Biochemist: The target is a transcriptional regulator from Oscillochloridaceae, possibly just one domain of it: MQKTRLKLVTIITEAILEDRMVRELKQLGVRGYTVTGEVRGEGTRGLPTVDFDGQSVRIETLVGHELADQIMAYVAENYFADYAVIVYSLDAEVLRSEKYL

The starting design is a 78-residue minibinder: EVDYWGEATRLSDTEARLDIYDRNNNLVTSTVVPLSSILDADGNPKAITFTIDGKTYTGLVQRSRRSPRKLPFQLREV

Modelled complex:
Amino acid sequence: MQKTRLKLVTIITEAILEDRMVRELKQLGVRGYTVTGEVRGEGTRGLPTVDFDGQSVRIETLVGHELADQIMAYVAENYFADYAVIVYSLDAEVLRSEKYL
Amino acid sequence: EVDYWGEATRLSDTEARLDIYDRNNNLVTSTVVPLSSILDADGNPKAITFTIDGKTYTGLVQRSRRSPRKLPFQLREV
Repeated sequence: MQKTRLKLVTIITEAILEDRMVRELKQLGVRGYTVTGEVRGEGTRGLPTVDFDGQSVRIETLVGHELADQIMAYVAENYFADYAVIVYSLDAEVLRSEKYL
Repeated sequence: EVDYWGEATRLSDTEARLDIYDRNNNLVTSTVVPLSSILDADGNPKAITFTIDGKTYTGLVQRSRRSPRKLPFQLREV
């Protein structure tokens, strides 16, 4: 079974922004993603997710390195000034990589 | 899943601009409204209503404890 190296990109954002974010990810070329609801936490840079009355969600997607960089840049450019959003990537190994590329 | 979403941008102490987008993120409507029509005196959201293509939609801006420049909202058909 062959392993493929991808990036796990994670976005933590206000729940009301989920639909918009997912549509934008699809426009960037993301093929699949998962969403976890009711995420709670506190940010280390003074951006705790409890600063807004809504719920936070975690959106995760496995993508190639280039698309991961595009997602990170897109979120920073379009969200960081106006919203409480966290984005980061981790190295991952997956099987059946054609589902994510 | 919602048919429309939007952002309220504060323009002054009394006015905000509402930008409404469809499911494809196309701008449908941009209009200026009194800030008092979307938030009460305590800063809590008030119901907002729009007619789009003959159907009525309602929503609430999401309150934020930060001082954001934009307040997001979703519209659902009544």

How does it sit?

Structural biologist: A model predicts every structure and outcome here, with no assay behind them. The binder's first strand lies against the target's helical Arg20, while its sixth strand covers the target's Ile16, Leu17, Asp82 and Tyr83. Binder loops add contacts on either side.

Biochemist: What does editing the binder's Asn25 to Asp do?

Structural biologist: It is predicted to diminish binding. This third-strand residue only grazes the target's Arg20, Arg23, Glu24 and Gln27. The variant has no reliable pose, so repulsion from Glu24 is just a guess.

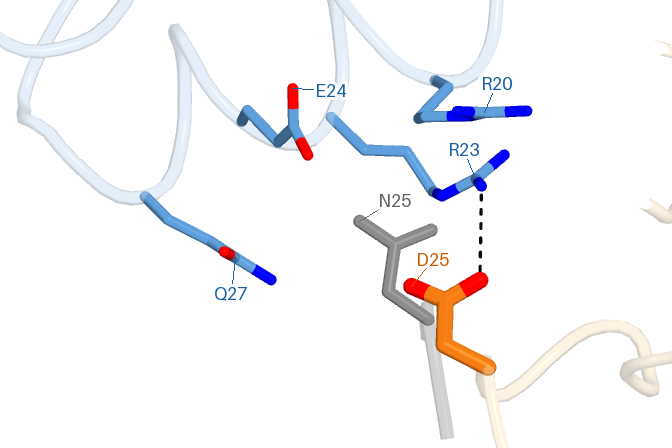
Asn25 to Asp near target Arg23, Glu24 and Gln27, with the old side chain gray, the new one orange and target residues blue. These views use one predicted model apiece and draw its polar contacts as dashes; the text counts only contacts that most of the models share.

Biochemist: And Lys70 to Tyr, on the sixth strand?

Structural biologist: That is also predicted to diminish binding. Lys70 forms a salt bridge with the target's Asp82, which neutral tyrosine cannot replace, and the placement becomes uncertain.

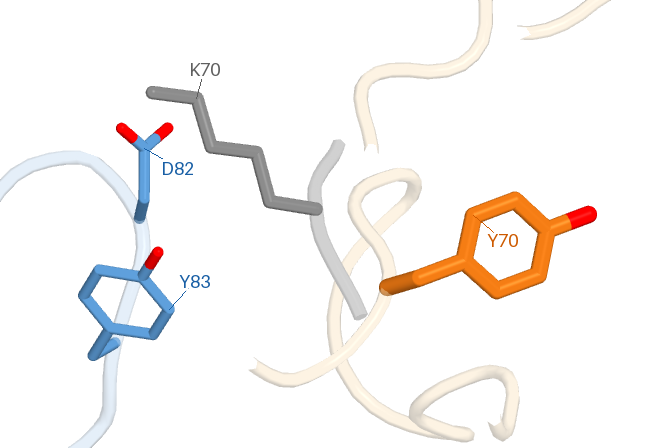
Lys70 to Tyr beside target Asp82 and Tyr83.

Biochemist: What about Glu7 to Met, Gln62 to Ile and Pro72 to Val together?

Structural biologist: The trio is predicted to diminish binding. On the first strand, Glu7 pairs with the target's Arg20 and hydrogen-bonds to Tyr83; loop residue Gln62 bonds to the target's Glu14. Hydrophobic replacements cannot do either job, though no edit is isolated and no clear pose emerges.

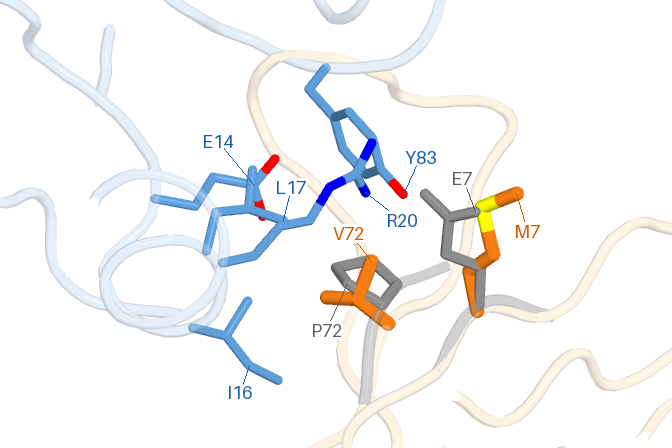
Pro72 to Val and Glu7 to Met, overlaid on the earlier pose, near target Ile16, Arg20 and Tyr83.

Biochemist: Pro72 to Leu by itself?

Structural biologist: Leucine is predicted to diminish binding. The sixth-strand proline nestles against the target's Ile16, Leu17 and Tyr83. With leucine the docking is unsettled, suggesting that this patch needs a compact shape as well as hydrophobicity.

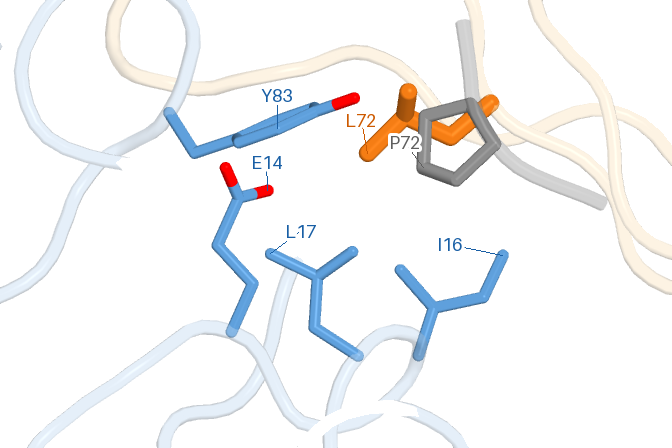
Pro72 to Leu against target Ile16, Leu17 and Tyr83.

Biochemist: Gln62 to Glu, Phe73 to Met and Gln74 to His?

Structural biologist: Together they are predicted to diminish binding. All three original residues border the target's Ile16, Phe73 only faintly, and Gln74 hydrogen-bonds to its backbone. Losing that bond could matter, but there is no dependable pose to check.

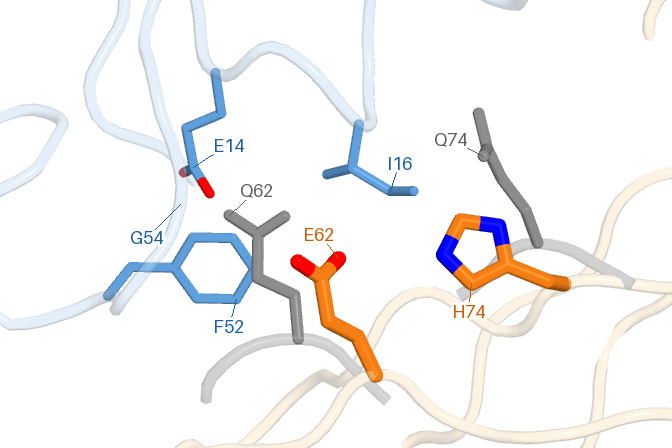
Gln62 to Glu and Gln74 to His near target Glu14 and Ile16.

Biochemist: How about the loop edits Arg23 to Glu, Asn24 to Asp and Ser64 to Ala?

Structural biologist: This variant is predicted to boost binding and becomes the current lead. The binder's Arg23 crowded the target's own Arg23; glutamate removes that like-charge pairing and hardly touches it. Asp24 gains a backbone hydrogen bond to the target's Gln27, and Ala64 rests on the target's Tyr83, where serine only brushed Phe52. The binder shifts, losing the salt bridges of its Arg65 and Lys70. Any of the edits could contribute.

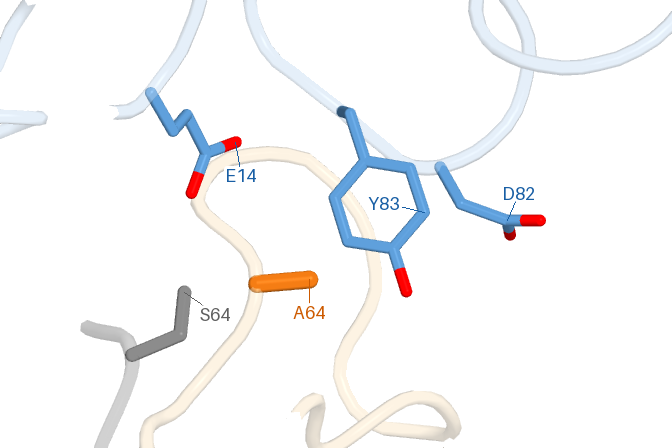
Ser64 to Ala near target Tyr83, with the old binder overlaid on the new pose.

Biochemist: From there, Glu7 to Leu, Ala64 to Glu and Arg66 to Lys?

Structural biologist: They are predicted to diminish binding sharply. Leucine cannot keep Glu7's polar contacts, and glutamate brings charge to Ala64's packing site. Loop residue Arg66 hydrogen-bonds to the backbone of the target's Phe80 and Tyr83, which lysine may not manage. No pose is firm enough to apportion blame.

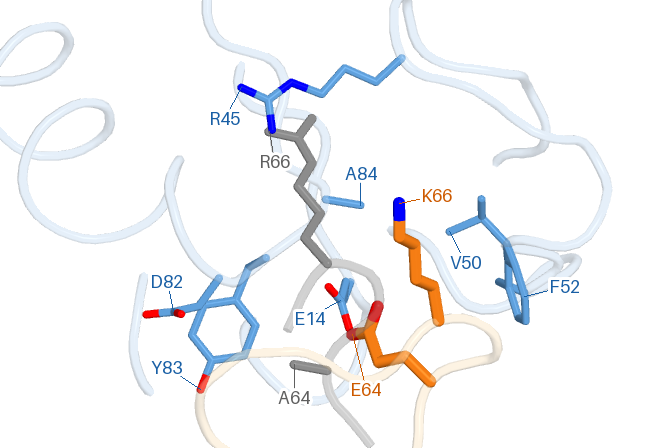
Arg66 to Lys and Ala64 to Glu, overlaid on the earlier pose, near target Asp82, Tyr83 and Ala84.

Biochemist: Tyr21 to Ser with Ala64 to Gly?

Structural biologist: The pair is predicted to diminish binding and leaves the placement in doubt. Glycine lacks the methyl group that meets the target's Tyr83. Tyr21, on the second strand, scarcely reaches the target's Arg23 but might support the fold.

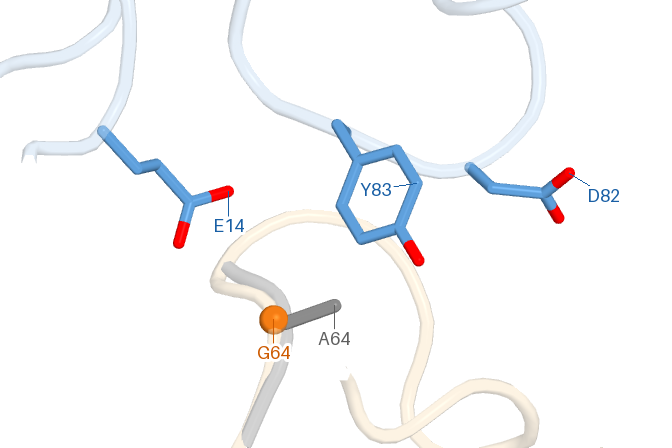
Ala64 to Gly beside target Tyr83.

Biochemist: Trp5 to Tyr, with Glu23 back to Arg?

Structural biologist: Predicted binding is essentially unchanged, so the current lead stays. On the first strand, either ring lies against the target's Arg20 and Arg23. The like-charge pairing returns, while the binder's Arg65 picks up the target's Thr49. Relieving that repulsion may therefore not explain the earlier gain.

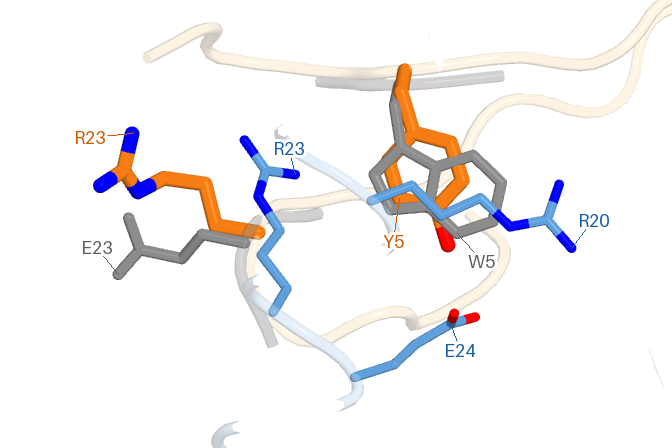
Trp5 to Tyr and Glu23 to Arg by target Arg20 and Arg23.

Biochemist: Ala64 to His, Pro72 to Tyr and Phe73 to Trp?

Structural biologist: These are predicted to diminish binding greatly. Each adds bulk around the target's Ile16 or Tyr83, where the small Ala64 and Pro72 sit. Crowding is plausible, though the model finds no convincing arrangement.

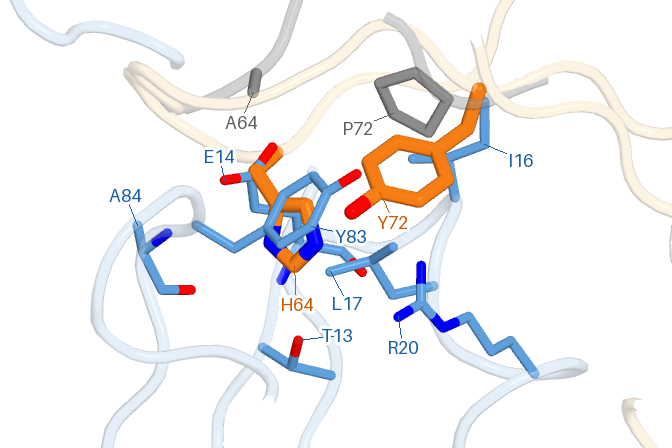
Ala64 to His and Pro72 to Tyr, overlaid on the earlier pose, near target Ile16 and Tyr83.

Biochemist: Tyr4 to Ala and Arg66 to Gln?

Structural biologist: This combination is predicted to diminish binding severely, with no trustworthy pose. First-strand Tyr4 only skims the target's Arg23, whereas Arg66 lies along the target's Asp82, Tyr83 and Ala84. Shorter, neutral glutamine may fit there poorly, but losing the tyrosine could also hurt.

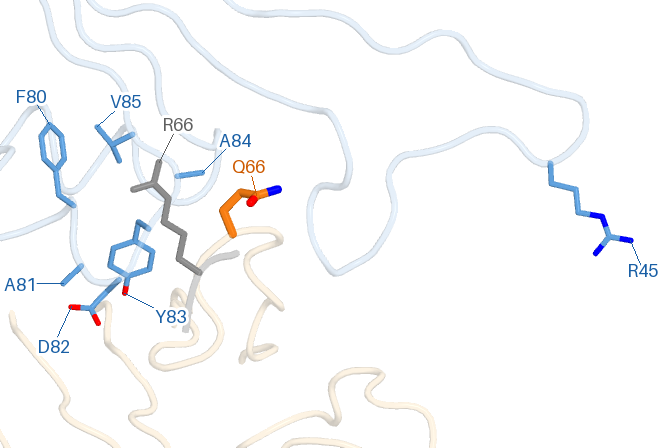
Arg66 to Gln beside target Phe80, Asp82, Tyr83 and Ala84.

Biochemist: Gln74 to Asn?

Structural biologist: It is predicted to boost binding, and this variant becomes the current lead. The shorter sixth-strand amide keeps the hydrogen bond to the backbone of the target's Ile16 but no longer packs against that residue. It may pay less to hold still; the contacts alone don't explain the gain.

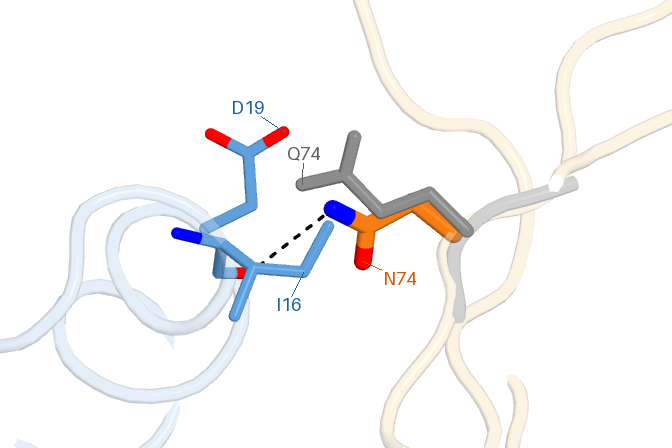
Gln74 to Asn near target Ile16 and Asp19.

Biochemist: Trp5 to Ala, Arg65 to Asn and Arg76 to Lys?

Structural biologist: The set is predicted to diminish binding steeply, and its position is unresolved. Loop residue Arg65 now hydrogen-bonds to the target's Ser56 and the backbone of Gly54 and Gln55, probably beyond asparagine's reach. Alanine also offers the target's Arg20 little surface. Arg76, on the sixth strand, has no lasting contact.

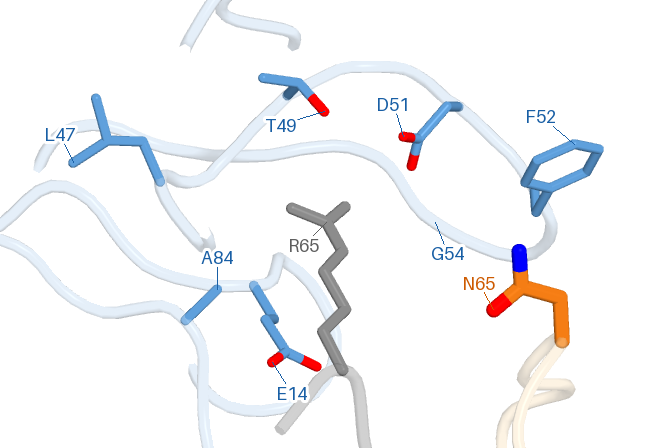
Arg65 to Asn, overlaid on the earlier pose, near target Glu14, Gly54 and Ala84.

Biochemist: Ser67 to Leu with Phe73 to Trp?

Structural biologist: They are predicted to diminish binding markedly. Loop residue Ser67 pairs backbone to backbone with the target's Asp82, a polar spot that may not suit leucine. Tryptophan could equally be responsible, and no clear pose decides it.

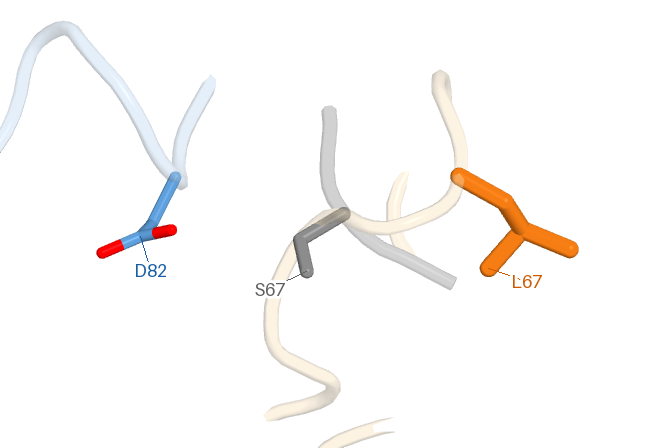
Ser67 to Leu beside target Asp82.

Biochemist: Trp5 to Val and Gln62 to Glu?

Structural biologist: This pair is predicted to boost binding greatly, giving a new current lead. Tryptophan was touching the target's Arg20; valine, which suits strands, meets Asp19, Arg20 and Arg23, perhaps by allowing a closer approach. Glu62 rests on the target's Ile16 as glutamine did. The binder's Asn25 gains a hydrogen bond to the target's Arg23 backbone, while Asp24 and Arg66 each lose a bond. Neither edit is tested alone.

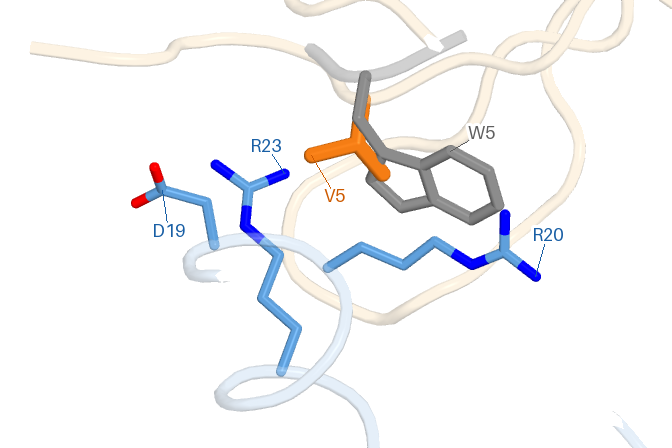
Trp5 to Val against target Asp19, Arg20 and Arg23.

Biochemist: Tyr4 to Pro?

Structural biologist: Proline is predicted to diminish binding drastically. Tyr4's faint contact with the target's Arg23 hardly explains that, or the loss of a definite pose. Proline lacks a backbone NH and may distort the strand carrying Val5 and Glu7.

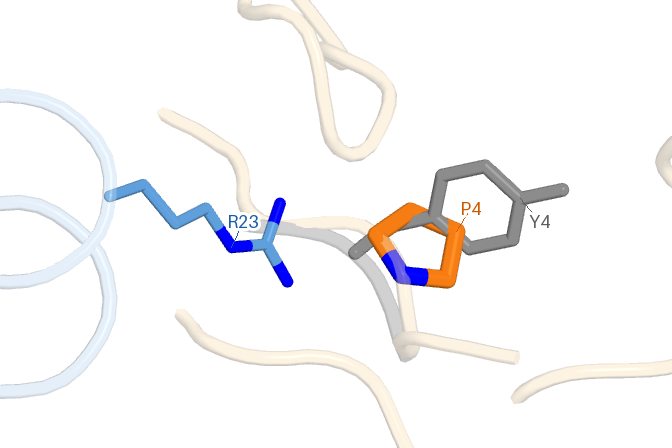
Tyr4 to Pro near target Arg23.

Biochemist: Glu62 to Pro, Arg65 to Ala and Arg66 to Gln?

Structural biologist: Those are predicted to diminish binding heavily. The variant removes both arginines, which stretch across the target's Glu14, Gly54 and Asp82 to Ala84, and proline may bend their loop. It cannot be placed with any certainty.

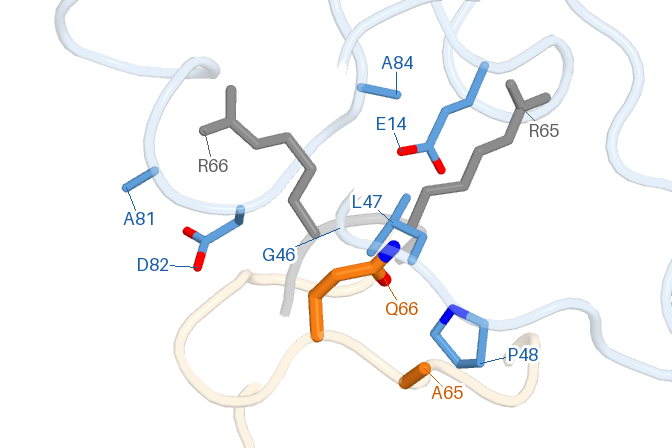
Arg65 to Ala and Arg66 to Gln, overlaid on the earlier pose, near target Glu14, Asp82 and Ala84.

Biochemist: Val61 to Ile and Arg63 to Lys?

Structural biologist: These are predicted to diminish binding strongly. Neither loop position touches the target steadily before or after, so the effect seems indirect. Ala64 leaves the target's Tyr83, Arg65 loses bonds to the target's Glu14 and Gln55, and Glu62 comes near the like-charged Glu14. A new salt bridge from the binder's Arg69 to Asp82 apparently cannot compensate.

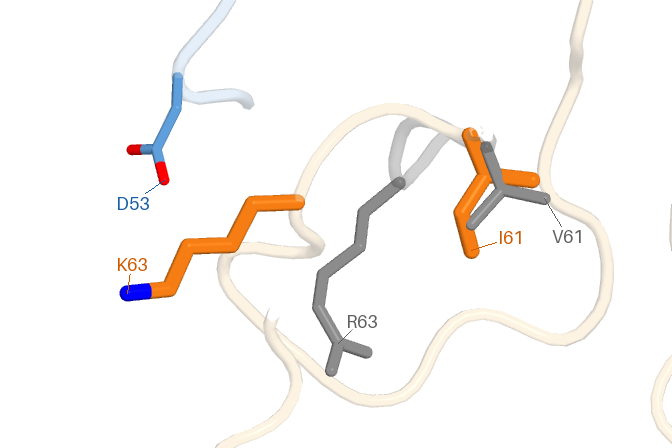
Val61 to Ile and Arg63 to Lys with target Asp53, the old binder overlaid on the new pose.

Biochemist: Which design comes out best?

Structural biologist: The one carrying Val5, Glu23, Asp24, Glu62, Ala64 and Asn74. It has a confidently modelled interface and is predicted to bind far better than the start: EVDYVGEATRLSDTEARLDIYDEDNNLVTSTVVPLSSILDADGNPKAITFTIDGKTYTGLVERARRSPRKLPFNLREV

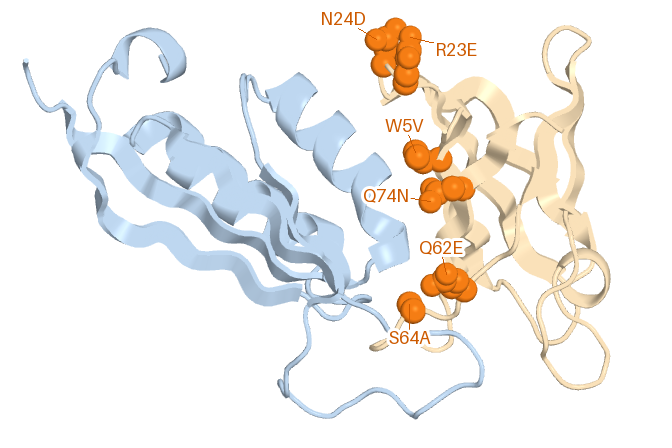
The final complex, target pale blue and binder pale orange, with side chains that differ from the start as orange spheres.

Biochemist: So what does this target want?

Structural biologist: The predictions favor compact binder residues, Pro72 and Ala64, on the target's patch of Ile16, Leu17 and Tyr83, with Asn74 bonding to Ile16's backbone. Along the target's helix, they favor Val5 against Asp19, Arg20 and Arg23, Glu7 pairing with Arg20, and neutral Asn25 beside Gln27. The binder's long Arg65 reaches the target's Glu14 and Gly54 to Ser56, while Arg66, small polar Ser67 and Lys70 surround the target's Asp82.

They disfavor bulk at binder positions 64 and 72, proline at 4, replacing the arginines at 65 and 66, and even conservative edits that disturb their loop. Many of these preferences come from combined edits, so the individual assignments remain tentative.